# A nanobody against the FMN reductase RutF

The target is the bacterial FMN reductase (NADH) RutF, and the binder is a nanobody.

Target sequence: MAVDNQTSNPHFTYYMSFYSGRMLIKYLPDGVGRYSKHSGQGTIQFRNNVMVQATDFRNAMSLLTSAVSVVTTAGMSGRFGFTASAVCSVTDTPPTLLVCMNQSASSHAHFLDNKILTVNVLGAHHEHISKAFSSKLTPEERFKHGEWIELETGSPVLDDALVSFDCEIDQIQQVGTHTILICPIVAIKQSQHDQSLVYFNRAYHQVGQTEIV

Starting nanobody, numbered sequentially along the chain as are all residues here: EVQLVESGGGLVRAGGSLRLSCAASLRLPDYDVYGLGWFRQDPGKEREFVAAISTDLGTTSYPDSVKGRFTISKDNARNAVYLQMNNLKPEDTAVYYCAVEVRRRGRVKRYMYWGQGTQVTVSS

In silico complex, binder last:
């Protein structure tokens, strides 16, 4: 062997021990599929066994405080929207955000076909709108909550949102049960409201009261 | 320029079938076409969405009132859009309009273009 340096499976055993700073690999009577050792062989490929359970993931993610938005679109078949917390700024060159959307949502195909959306960031007074757009209401019934206008794309814009980002959908990426929508921003409307609606630990909260110092 | 000419309307008894056709001339050098569809309108009422087919993925959409009875299709070689209407009911009586949804290149707002309409009458 010209390369004796393959004394181990380096991306398994070595990185696990060093990266964690703790002994994540212990004596596990049934840990054969969870541990990888150096090359000789009995190397167990740790990465083929995803360790995090979906329930543990969801419980942990409930502690990640998130702003609440209603994401909307419009097309030939009408207006659609859903309550979302998976919205993130991507870059300002050009101004771009992303939205993560469940592929099982009934509106999913409409977003992909329409290729436009608006992210309507909810203010503290909008809990009722958040609930409407995450309920079993029809699209027509959902849009009875709030006052809706248009900016550039024709996607519904909540008139009194904290801020609305009117977007094209430029790229999509499917990941498991969800689709990531990469959305260049073509117009912005901001209101005078200064209190945000957030979701934390499976409950709504309000943020934005600034103490005068 | 957009020219949409509907045909295939007429009088039919309840439970019967009709097939509507739309001859489309879509000469839109500065526009992208997003969808083709059918709407219907009774006198004195707003136009009602009936069916759509997307130009990119071919995704079809129907309201519950016609789902399972109506089928939209397109023929790109013939520049045609069709609506197969089965198990027709008196409530389906209306003027049926072919429609195209477009966006001008460099702009994001969507526009609708309409045909002249074809009458469908369903007798009991």
């Amino acid at each position: 062997m010209a390369v004796d340096n393959q004394t181990s499976n380096p991306h398994f055993t070595y990185y696990m021990s060093f990266y964690s700073g703790r002994m994540l690999i212990k004596y596990l009577p049934d840990g054969v599929g969870r541990y990888s050792k150096h090359s000789g062989q009995g190397t167990i490929q740790f990465r083929n066994n995803v360790m995090v359970q979906a329930t543990d993931f969801r419980n942990a993610m409930s502690l990640l405080t998130s702003a609440v938005s209603v994401v909307t679109t419009a097309g030939m078949s009408g207006r659609f929207g859903f309550t979302a917390s998976a919205v993130c700024s991507v870059t300002d060159t050009p101004p771009t955000l992303l939205v993560c959307m469940n592929q099982s949502a009934s509106s999913h195909a409409h977003f992909l076909d329409n290729k436009i959306l608006t992210v309507n960031v909810l203010g503290a007074h909008h809990e009722h709108i958040s609930k409407a757009f995450s309920s079993k209401l029809t699209p027509e019934e959902r849009f009875k909550h709030g006052e809706w206008i248009e900016l550039e794309t024709g996607s519904p814009v909540l008139d009194d949102a904290l801020v609305s980002f009117d977007c094209e959908i430029d790229q999509i990426q499917q990941v498991g049960t969800h689709t990531i929508l990469i959305c260049p921003i073509v117009a912005i409307k901001q209101s005078q409201h200064d209190q945000s609606l957030v979701y934390f630990n499976r409950a709504y909260h309000q943020v934005g009261q600034t103490e005068i110092v | 320029e957009v020219q949409l000419v509907e045909s295939g309307g007429g009088l039919v008894r309840a439970g019967g079938s009709l097939r509507l056709s739309c001859a489309a001339s879509l000469r839109l050098p500065d526009y992208d076409v997003y969808g083709l569809g059918w709407f219907r309108q009774d006198p004195g009422k707003e136009r009602e969405f009936v069916a759509a087919i997307s130009t990119d993925l071919g995704t079809t959409s129907y309201p519950d009132s016609v789902k399972g009875r109506f089928t939209i299709s397109k023929d790109n070689a013939r520049n045609a859009v069709y609506l197969q209407m089965n198990n027709l009911k008196p409530e389906d009586t209306a003027v049926y309009y072919c429609a195209v949804e477009v966006r001008r290149r460099g702009r994001v707002k969507r526009y609708m273009y309409w045909g002249q309409g074809t009458q469908v009458t369903v007798s009991s």

Every interface and every outcome described here is a structure prediction model's view, not a laboratory measurement.

## 1. Trial 1: S54T, V100P, R110F

This trial changes one CDR2 residue and two in CDR3. In the starting design, the binder's S54 hydrogen-bonds to the target's D113 and rests against it. V100 only grazes the target's M76, while R110 hydrogen-bonds to the backbone of N114 and lies against that residue. S54T keeps a hydroxyl, V100P puts a rigid residue into the loop, and R110F trades a charged side chain for an aromatic one.

The triple variant is expected to be a much weaker binder, so the starting design remains the baseline. The model no longer settles on a reliable placement, which leaves no new contacts to read. One possible reason is that proline at 100 restricts the backbone of CDR3, but the three substitutions are not separated.

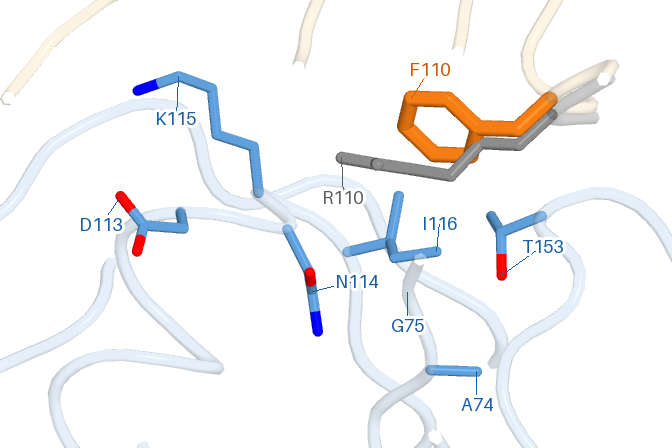
R110F beside the target's N114 and I116, with the variant laid onto the earlier design's pose; the old side chain is gray, the new one orange and the target's residues blue. Only one of the repeated predictions is pictured each time, with dashes for its possible hydrogen bonds; the text goes by what most predictions agree on, which may be fewer bonds.

## 2. Trial 2: A52Y, T59I, V108Q

Two CDR2 positions and one CDR3 position change together. The binder's A52 sits against the target's M76, and T59 hydrogen-bonds to D113. V108 occupies a patch formed by the target's E152, T153, E168 and V186. The substitutions bring a large aromatic ring to 52, remove the hydroxyl at 59 and place a polar amide at 108.

The prediction is a much weaker binder, and the baseline stays put. Again the modelled complex is too uncertain to show where the new side chains go. The loss at 59 may contribute, since isoleucine's side chain cannot hydrogen-bond to D113 as threonine's does, though the trial cannot say how much.

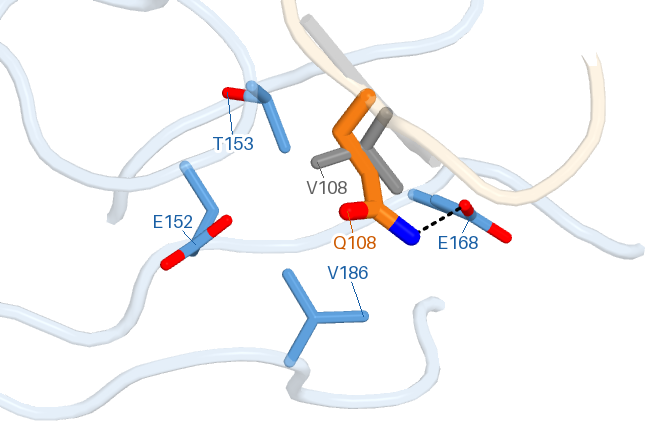
V108Q beside the target's E152, T153, E168 and V186.

## 3. Trial 3: G35L, S61N, K109G, R110L

Here the substitutions span all three CDRs. On the binder, G35 makes slight contact with the target's M76, S61 lightly meets S77 and H110, and K109 comes near E152. R110 holds the backbone of N114, as before. Leucine adds bulk at 35 and removes the charge at 110, asparagine enlarges 61, and glycine strips 109 of its side chain.

This combination, too, is expected to bind much more weakly and is not carried forward. No dependable interface is predicted. K109G may be part of the problem: it takes a positive charge away from an acidic stretch of the target that includes E150 and E152.

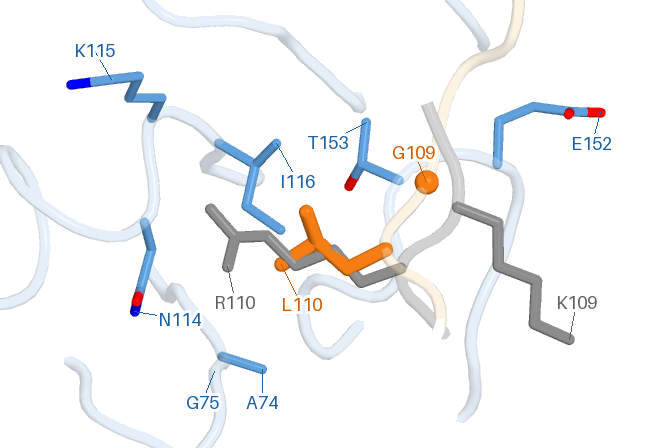
R110L and K109G near the target's N114, I116, E152 and T153.

## 4. Trial 4: Y34R, G35K, L57Y

Two neighbouring CDR1 residues become basic, and a CDR2 leucine becomes tyrosine. In the baseline, the binder's Y34 lies against the target's K115, G35 only brushes M76, and L57 is just within reach of D113.

A much weaker binder is expected, so the starting design is kept. The model offers no trustworthy arrangement for the new side chains. A plausible reason is charge: arginine at 34 would face K115, which is also positive, and lysine at 35 adds a second positive charge close by.

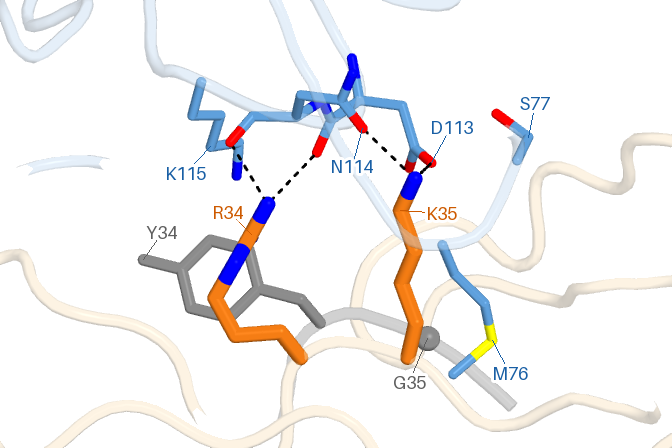
Y34R and G35K near the target's M76, N114 and K115.

## 5. Trial 5: L36I, G37I, A52T, D56S

The binder's L36 and G37, both in CDR1, touch the target's M76 only lightly, whereas A52 in CDR2 sits firmly against it. D56, also in CDR2, forms a salt bridge with the target's K115. Three of these substitutions alter size or shape around M76; the fourth replaces an acid with a small neutral residue.

The outcome is a large predicted loss of binding, and the baseline does not change. With no well-defined pose, the individual effects stay hidden. Serine cannot make a salt bridge with K115, so D56S is a likely contributor, although the other three may matter as well.

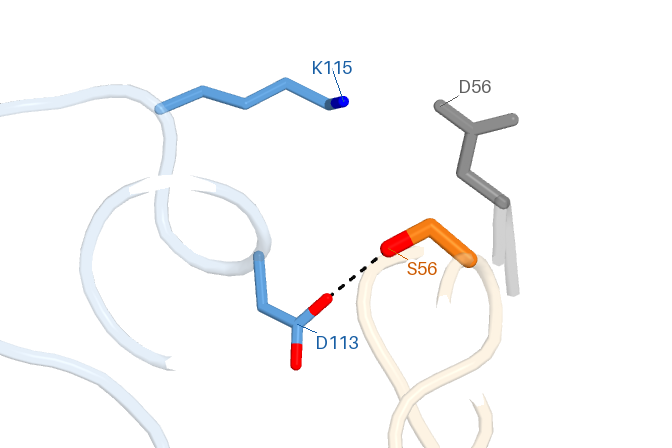
D56S near the target's D113 and K115.

## 6. Trial 6: R110Y

This substitution stands alone, in CDR3. The binder's R110 hydrogen-bonds to the backbone of the target's N114 and packs against the same residue. Tyrosine gives up the positive charge but can still hydrogen-bond, and it brings an aromatic ring.

On its own, the change is expected to make a weaker binder, and the baseline keeps its arginine. The modelled Y110 retains the hydrogen bond to the N114 backbone and moves its packing to the target's I116. That looks like a fair exchange, so the contacts do not explain the decline.

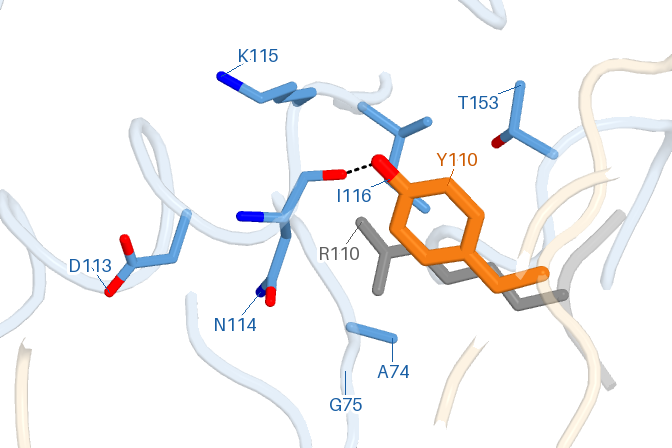
R110Y near the target's N114, K115 and I116.

## 7. Trial 7: L57Y, K109R, R110L

Three positions seen before return in a new combination. The binder's L57 and K109 have only light contact with the target, at D113 and E152 respectively, while R110 makes its hydrogen bond to the N114 backbone. K109R preserves the positive charge on a longer side chain.

The variant is predicted to be a weaker binder, and the starting design is still the baseline. Yet this time the interface is resolved: Y57 packs on the target's L112, R109 forms a salt bridge with E150 and hydrogen-bonds to the backbone of L151, and L110 settles on I116. The hydrogen bond to N114 is gone. These contacts seem favourable overall and do not account for the result.

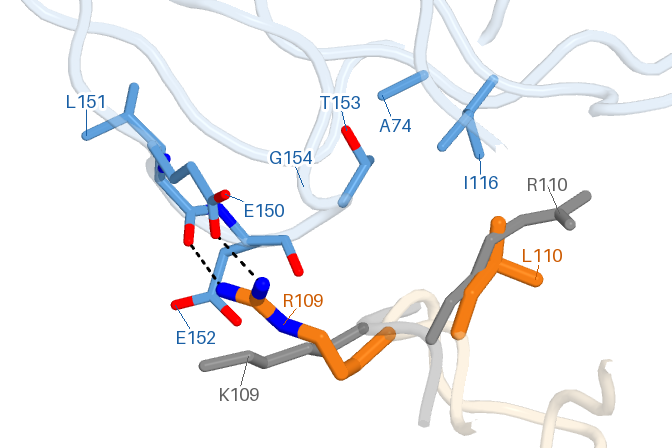
R110L and K109R near the target's I116, E150, L151 and E152.

## 8. Trial 8: G37Q, A52R, V108D

The binder's G37 and A52 both face the target's M76, the first lightly and the second closely. V108 packs among E152, T153, E168 and V186. Glutamine and arginine enlarge the two small positions, and aspartate puts a negative charge at 108.

This is expected to be a much weaker binder, so nothing is carried forward. The predicted pose is unreliable. The clearest suspect is V108D, because aspartate would sit close to two target glutamates and probably be repelled, but the two larger residues near M76 cannot be cleared.

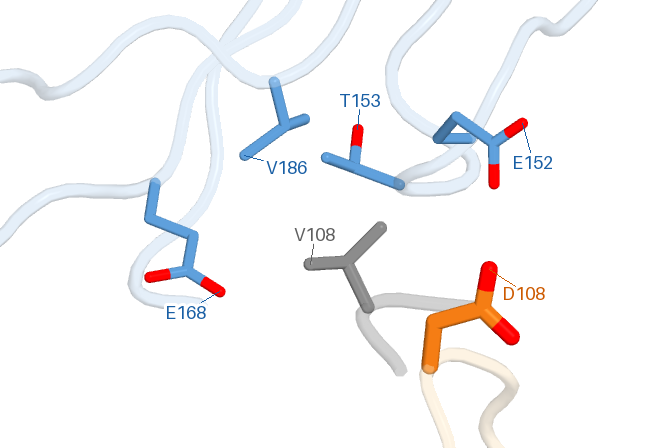
V108D beside the target's E152, T153, E168 and V186, with the variant laid onto the earlier design's pose.

## 9. Trial 9: Y34I

A single CDR1 substitution replaces the tyrosine that lies against the target's K115. Isoleucine is smaller and wholly nonpolar, with neither ring nor hydroxyl.

The prediction is a weaker binder, and Y34 stays in the baseline. The whole pose shifts, and I34 has no lasting contact with the target. In this background, isoleucine may simply offer too little surface to hold on to K115 as the aromatic ring does.

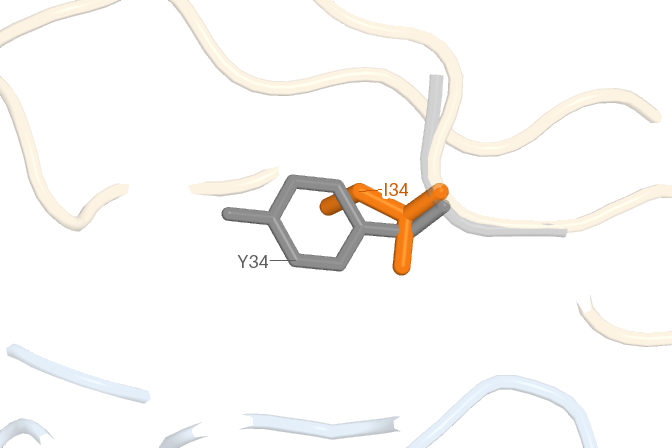
Y34I, with the old binder laid onto the new pose; no target residue is close enough to be drawn.

## 10. Trial 10: G35Q, K109R, R110P

One CDR1 and two CDR3 substitutions are combined. The binder's G35 and K109 touch the target's M76 and E152 only lightly, and R110 hydrogen-bonds to the N114 backbone. Glutamine gives position 35 a polar side chain, while proline removes both charge and hydrogen-bonding ability from the side chain at 110.

The result is expected to be a stronger binder, and it becomes the new baseline. Q35 packs on M76 and hydrogen-bonds to N114, R109 pairs with E150 and reaches the L151 backbone, and P110 packs on I116. Arginine's positive charge suits E150, but R109 made the same contacts in trial 7 without a gain, so the improvement belongs to the combination.

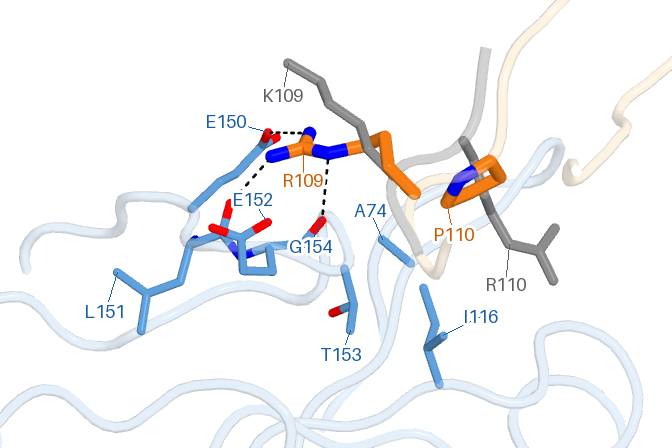
R110P and K109R near the target's I116, E150, L151 and E152.

## 11. Trial 11: R103K

In the new baseline, the binder's R103, in CDR3, no longer has the salt bridge to the target's E168 that it made in the starting design. It only skims K115 and I116. Lysine keeps the positive charge on a different side chain.

This substitution alone is expected to give a stronger binder, and K103 joins the baseline. It forms a salt bridge with E168, a natural match of opposite charges that probably outweighs two losses elsewhere: V108's packing on T153 and R109's hydrogen bond to the L151 backbone.

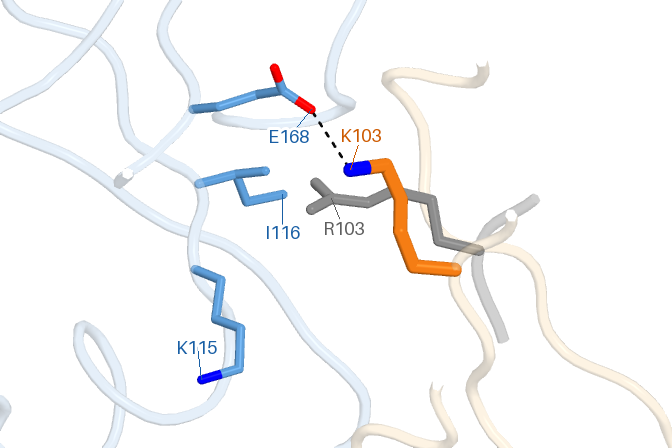
R103K near the target's K115, I116 and E168.

## 12. Trial 12: V33I, Y34T, Q35S, P110R

Three consecutive CDR1 residues change, and position 110 returns to arginine. The binder's V33 has no steady contact with the target. Y34 lies on K115, Q35 packs on M76 and hydrogen-bonds to N114, and P110 packs on I116.

A much weaker binder is predicted, and the baseline is unchanged. T34 loses K115, and S35 keeps M76 but not the hydrogen bond to N114. R110 regains hydrogen bonds to the target's backbone, at D113 and N114. Elsewhere, E101, V108 and R109 gain contacts, but F49 loses M76, V108 loses V186 and K103 loses its salt bridge with E168. Losing that charge pair may explain part of the drop.

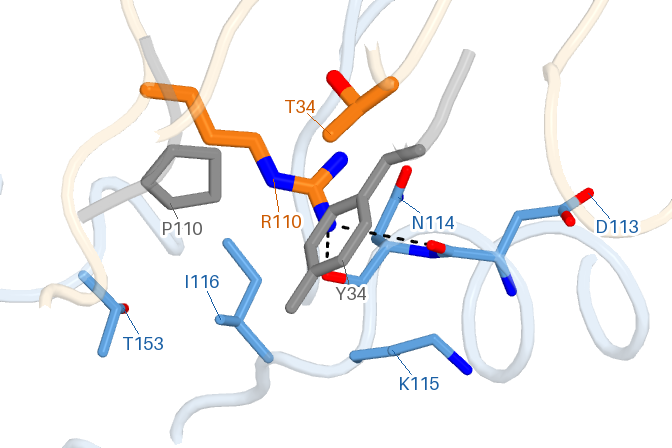
P110R and Y34T near the target's D113, N114, K115 and I116.

## 13. Trial 13: L36H, S54N, R109W

One residue changes in each CDR. The binder's L36 grazes M76, S54 hydrogen-bonds to D113, and R109 combines a salt bridge to E150 with packing on T153. Tryptophan offers a broad aromatic surface at 109 but no charge.

The variant is expected to be a much weaker binder and is set aside. No convincing pose emerges. R109W is a reasonable suspect, since it gives up the positive charge facing E150, though the substitutions at 36 and 54 are not ruled out.

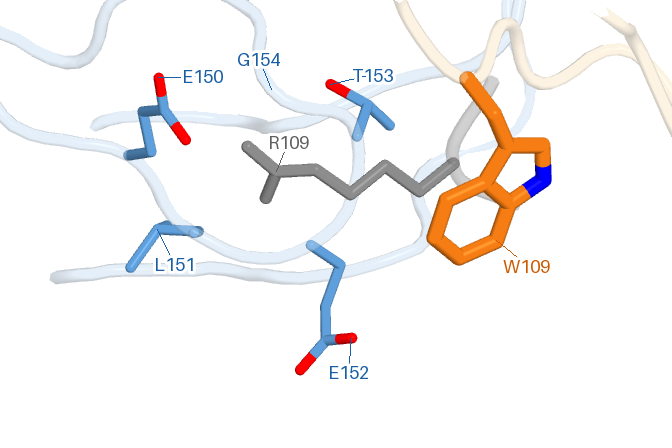
R109W near the target's E150, L151, E152 and T153, with the variant laid onto the earlier design's pose.

## 14. Trial 14: L28N, Y34I, L36M, V108P

Three CDR1 substitutions accompany one in CDR3. The binder's L28 has no steady contact, Y34 lies on K115, and L36 touches M76 lightly. V108 packs on the target's E152, E168 and V186. Y34I is back, now in a different background.

This design is expected to be a stronger binder and becomes the baseline. I34 now packs on K115, unlike in trial 9. N28 stays clear of the target, M36 still only grazes M76, and P108 keeps E168 and V186 while leaving E152. E101 gains a hydrogen bond to the M76 backbone. Proline, nonpolar like valine, plausibly still suits V186, but no single substitution can claim the gain.

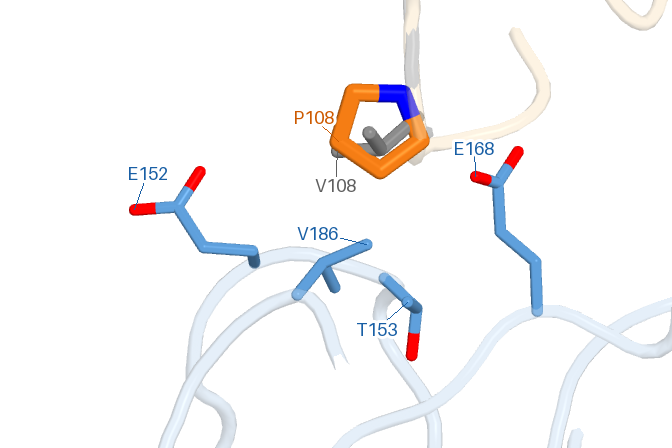
V108P beside the target's E152, T153, E168 and V186.

## 15. Trial 15: G37R

The last trial changes one CDR1 glycine, which touches the target's M76 only lightly. Arginine replaces the smallest residue with a long, charged one.

By itself, this is expected to produce a much weaker binder, and the baseline stands. The model loses confidence in the pose. Arginine's size probably has no room where glycine fitted.

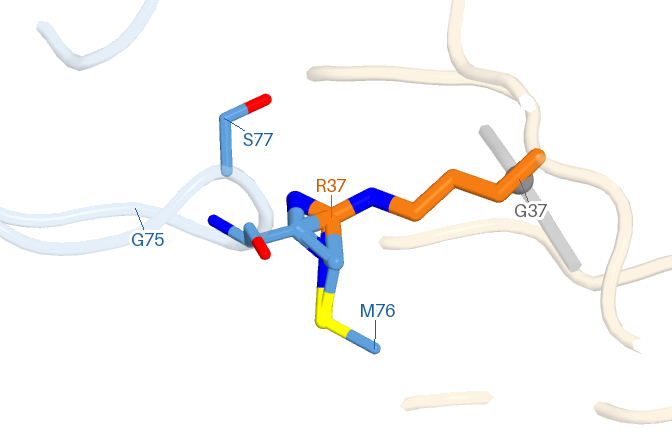
G37R near the target's G75, M76 and S77.

## The final design

The best design overall is the one from trial 14, predicted to be a much stronger binder than the start. It carries L28N, Y34I, G35Q, L36M, R103K, V108P, K109R and R110P.

Final nanobody sequence: EVQLVESGGGLVRAGGSLRLSCAASLRNPDYDVIQMGWFRQDPGKEREFVAAISTDLGTTSYPDSVKGRFTISKDNARNAVYLQMNNLKPEDTAVYYCAVEVKRRGRPRPYMYWGQGTQVTVSS

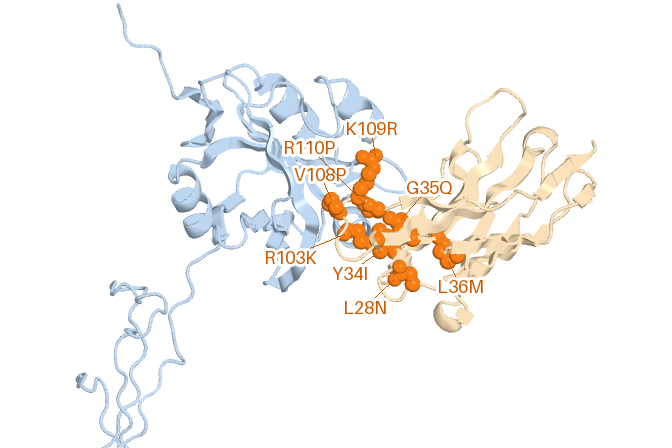
The whole final complex, with the target pale blue, the binder pale orange and the side chains that differ from the start shown as orange spheres.

## What this target wants from a binder

The predictions favor a binder that matches the target's charges and stays compact around M76. The best-supported charge match is at binder position 103, where lysine facing E168 helped as a lone substitution. A positive residue at 109 suits E150: glycine and tryptophan there both appeared in failing combinations, while arginine appeared in a weaker design as well as a stronger one. In CDR2, D56 pairs with K115, and S54 and T59 hydrogen-bond to D113. Substitutions at all three came only in failing groups, so keeping them is prudent rather than proven.

Around M76, small residues are favored at 37 and 52. Arginine at 37 failed alone, and every larger residue tried at 52 failed in company. Position 35 accepts glutamine, which also reaches N114; leucine, lysine and serine there all belonged to failing groups.

Position 108 favors a compact nonpolar residue, valine or proline, beside V186; glutamine and aspartate came with failures. Position 110 is subtler: proline on I116 belongs to the best design, but tyrosine and leucine touched I116 in weaker ones, so that contact alone is not enough. Position 34 depends on its surroundings, since isoleucine weakened the starting design yet sits well in the final one.

The things to avoid are negative charge near E152 and E168, added positive charge near K115, and bulk at position 37.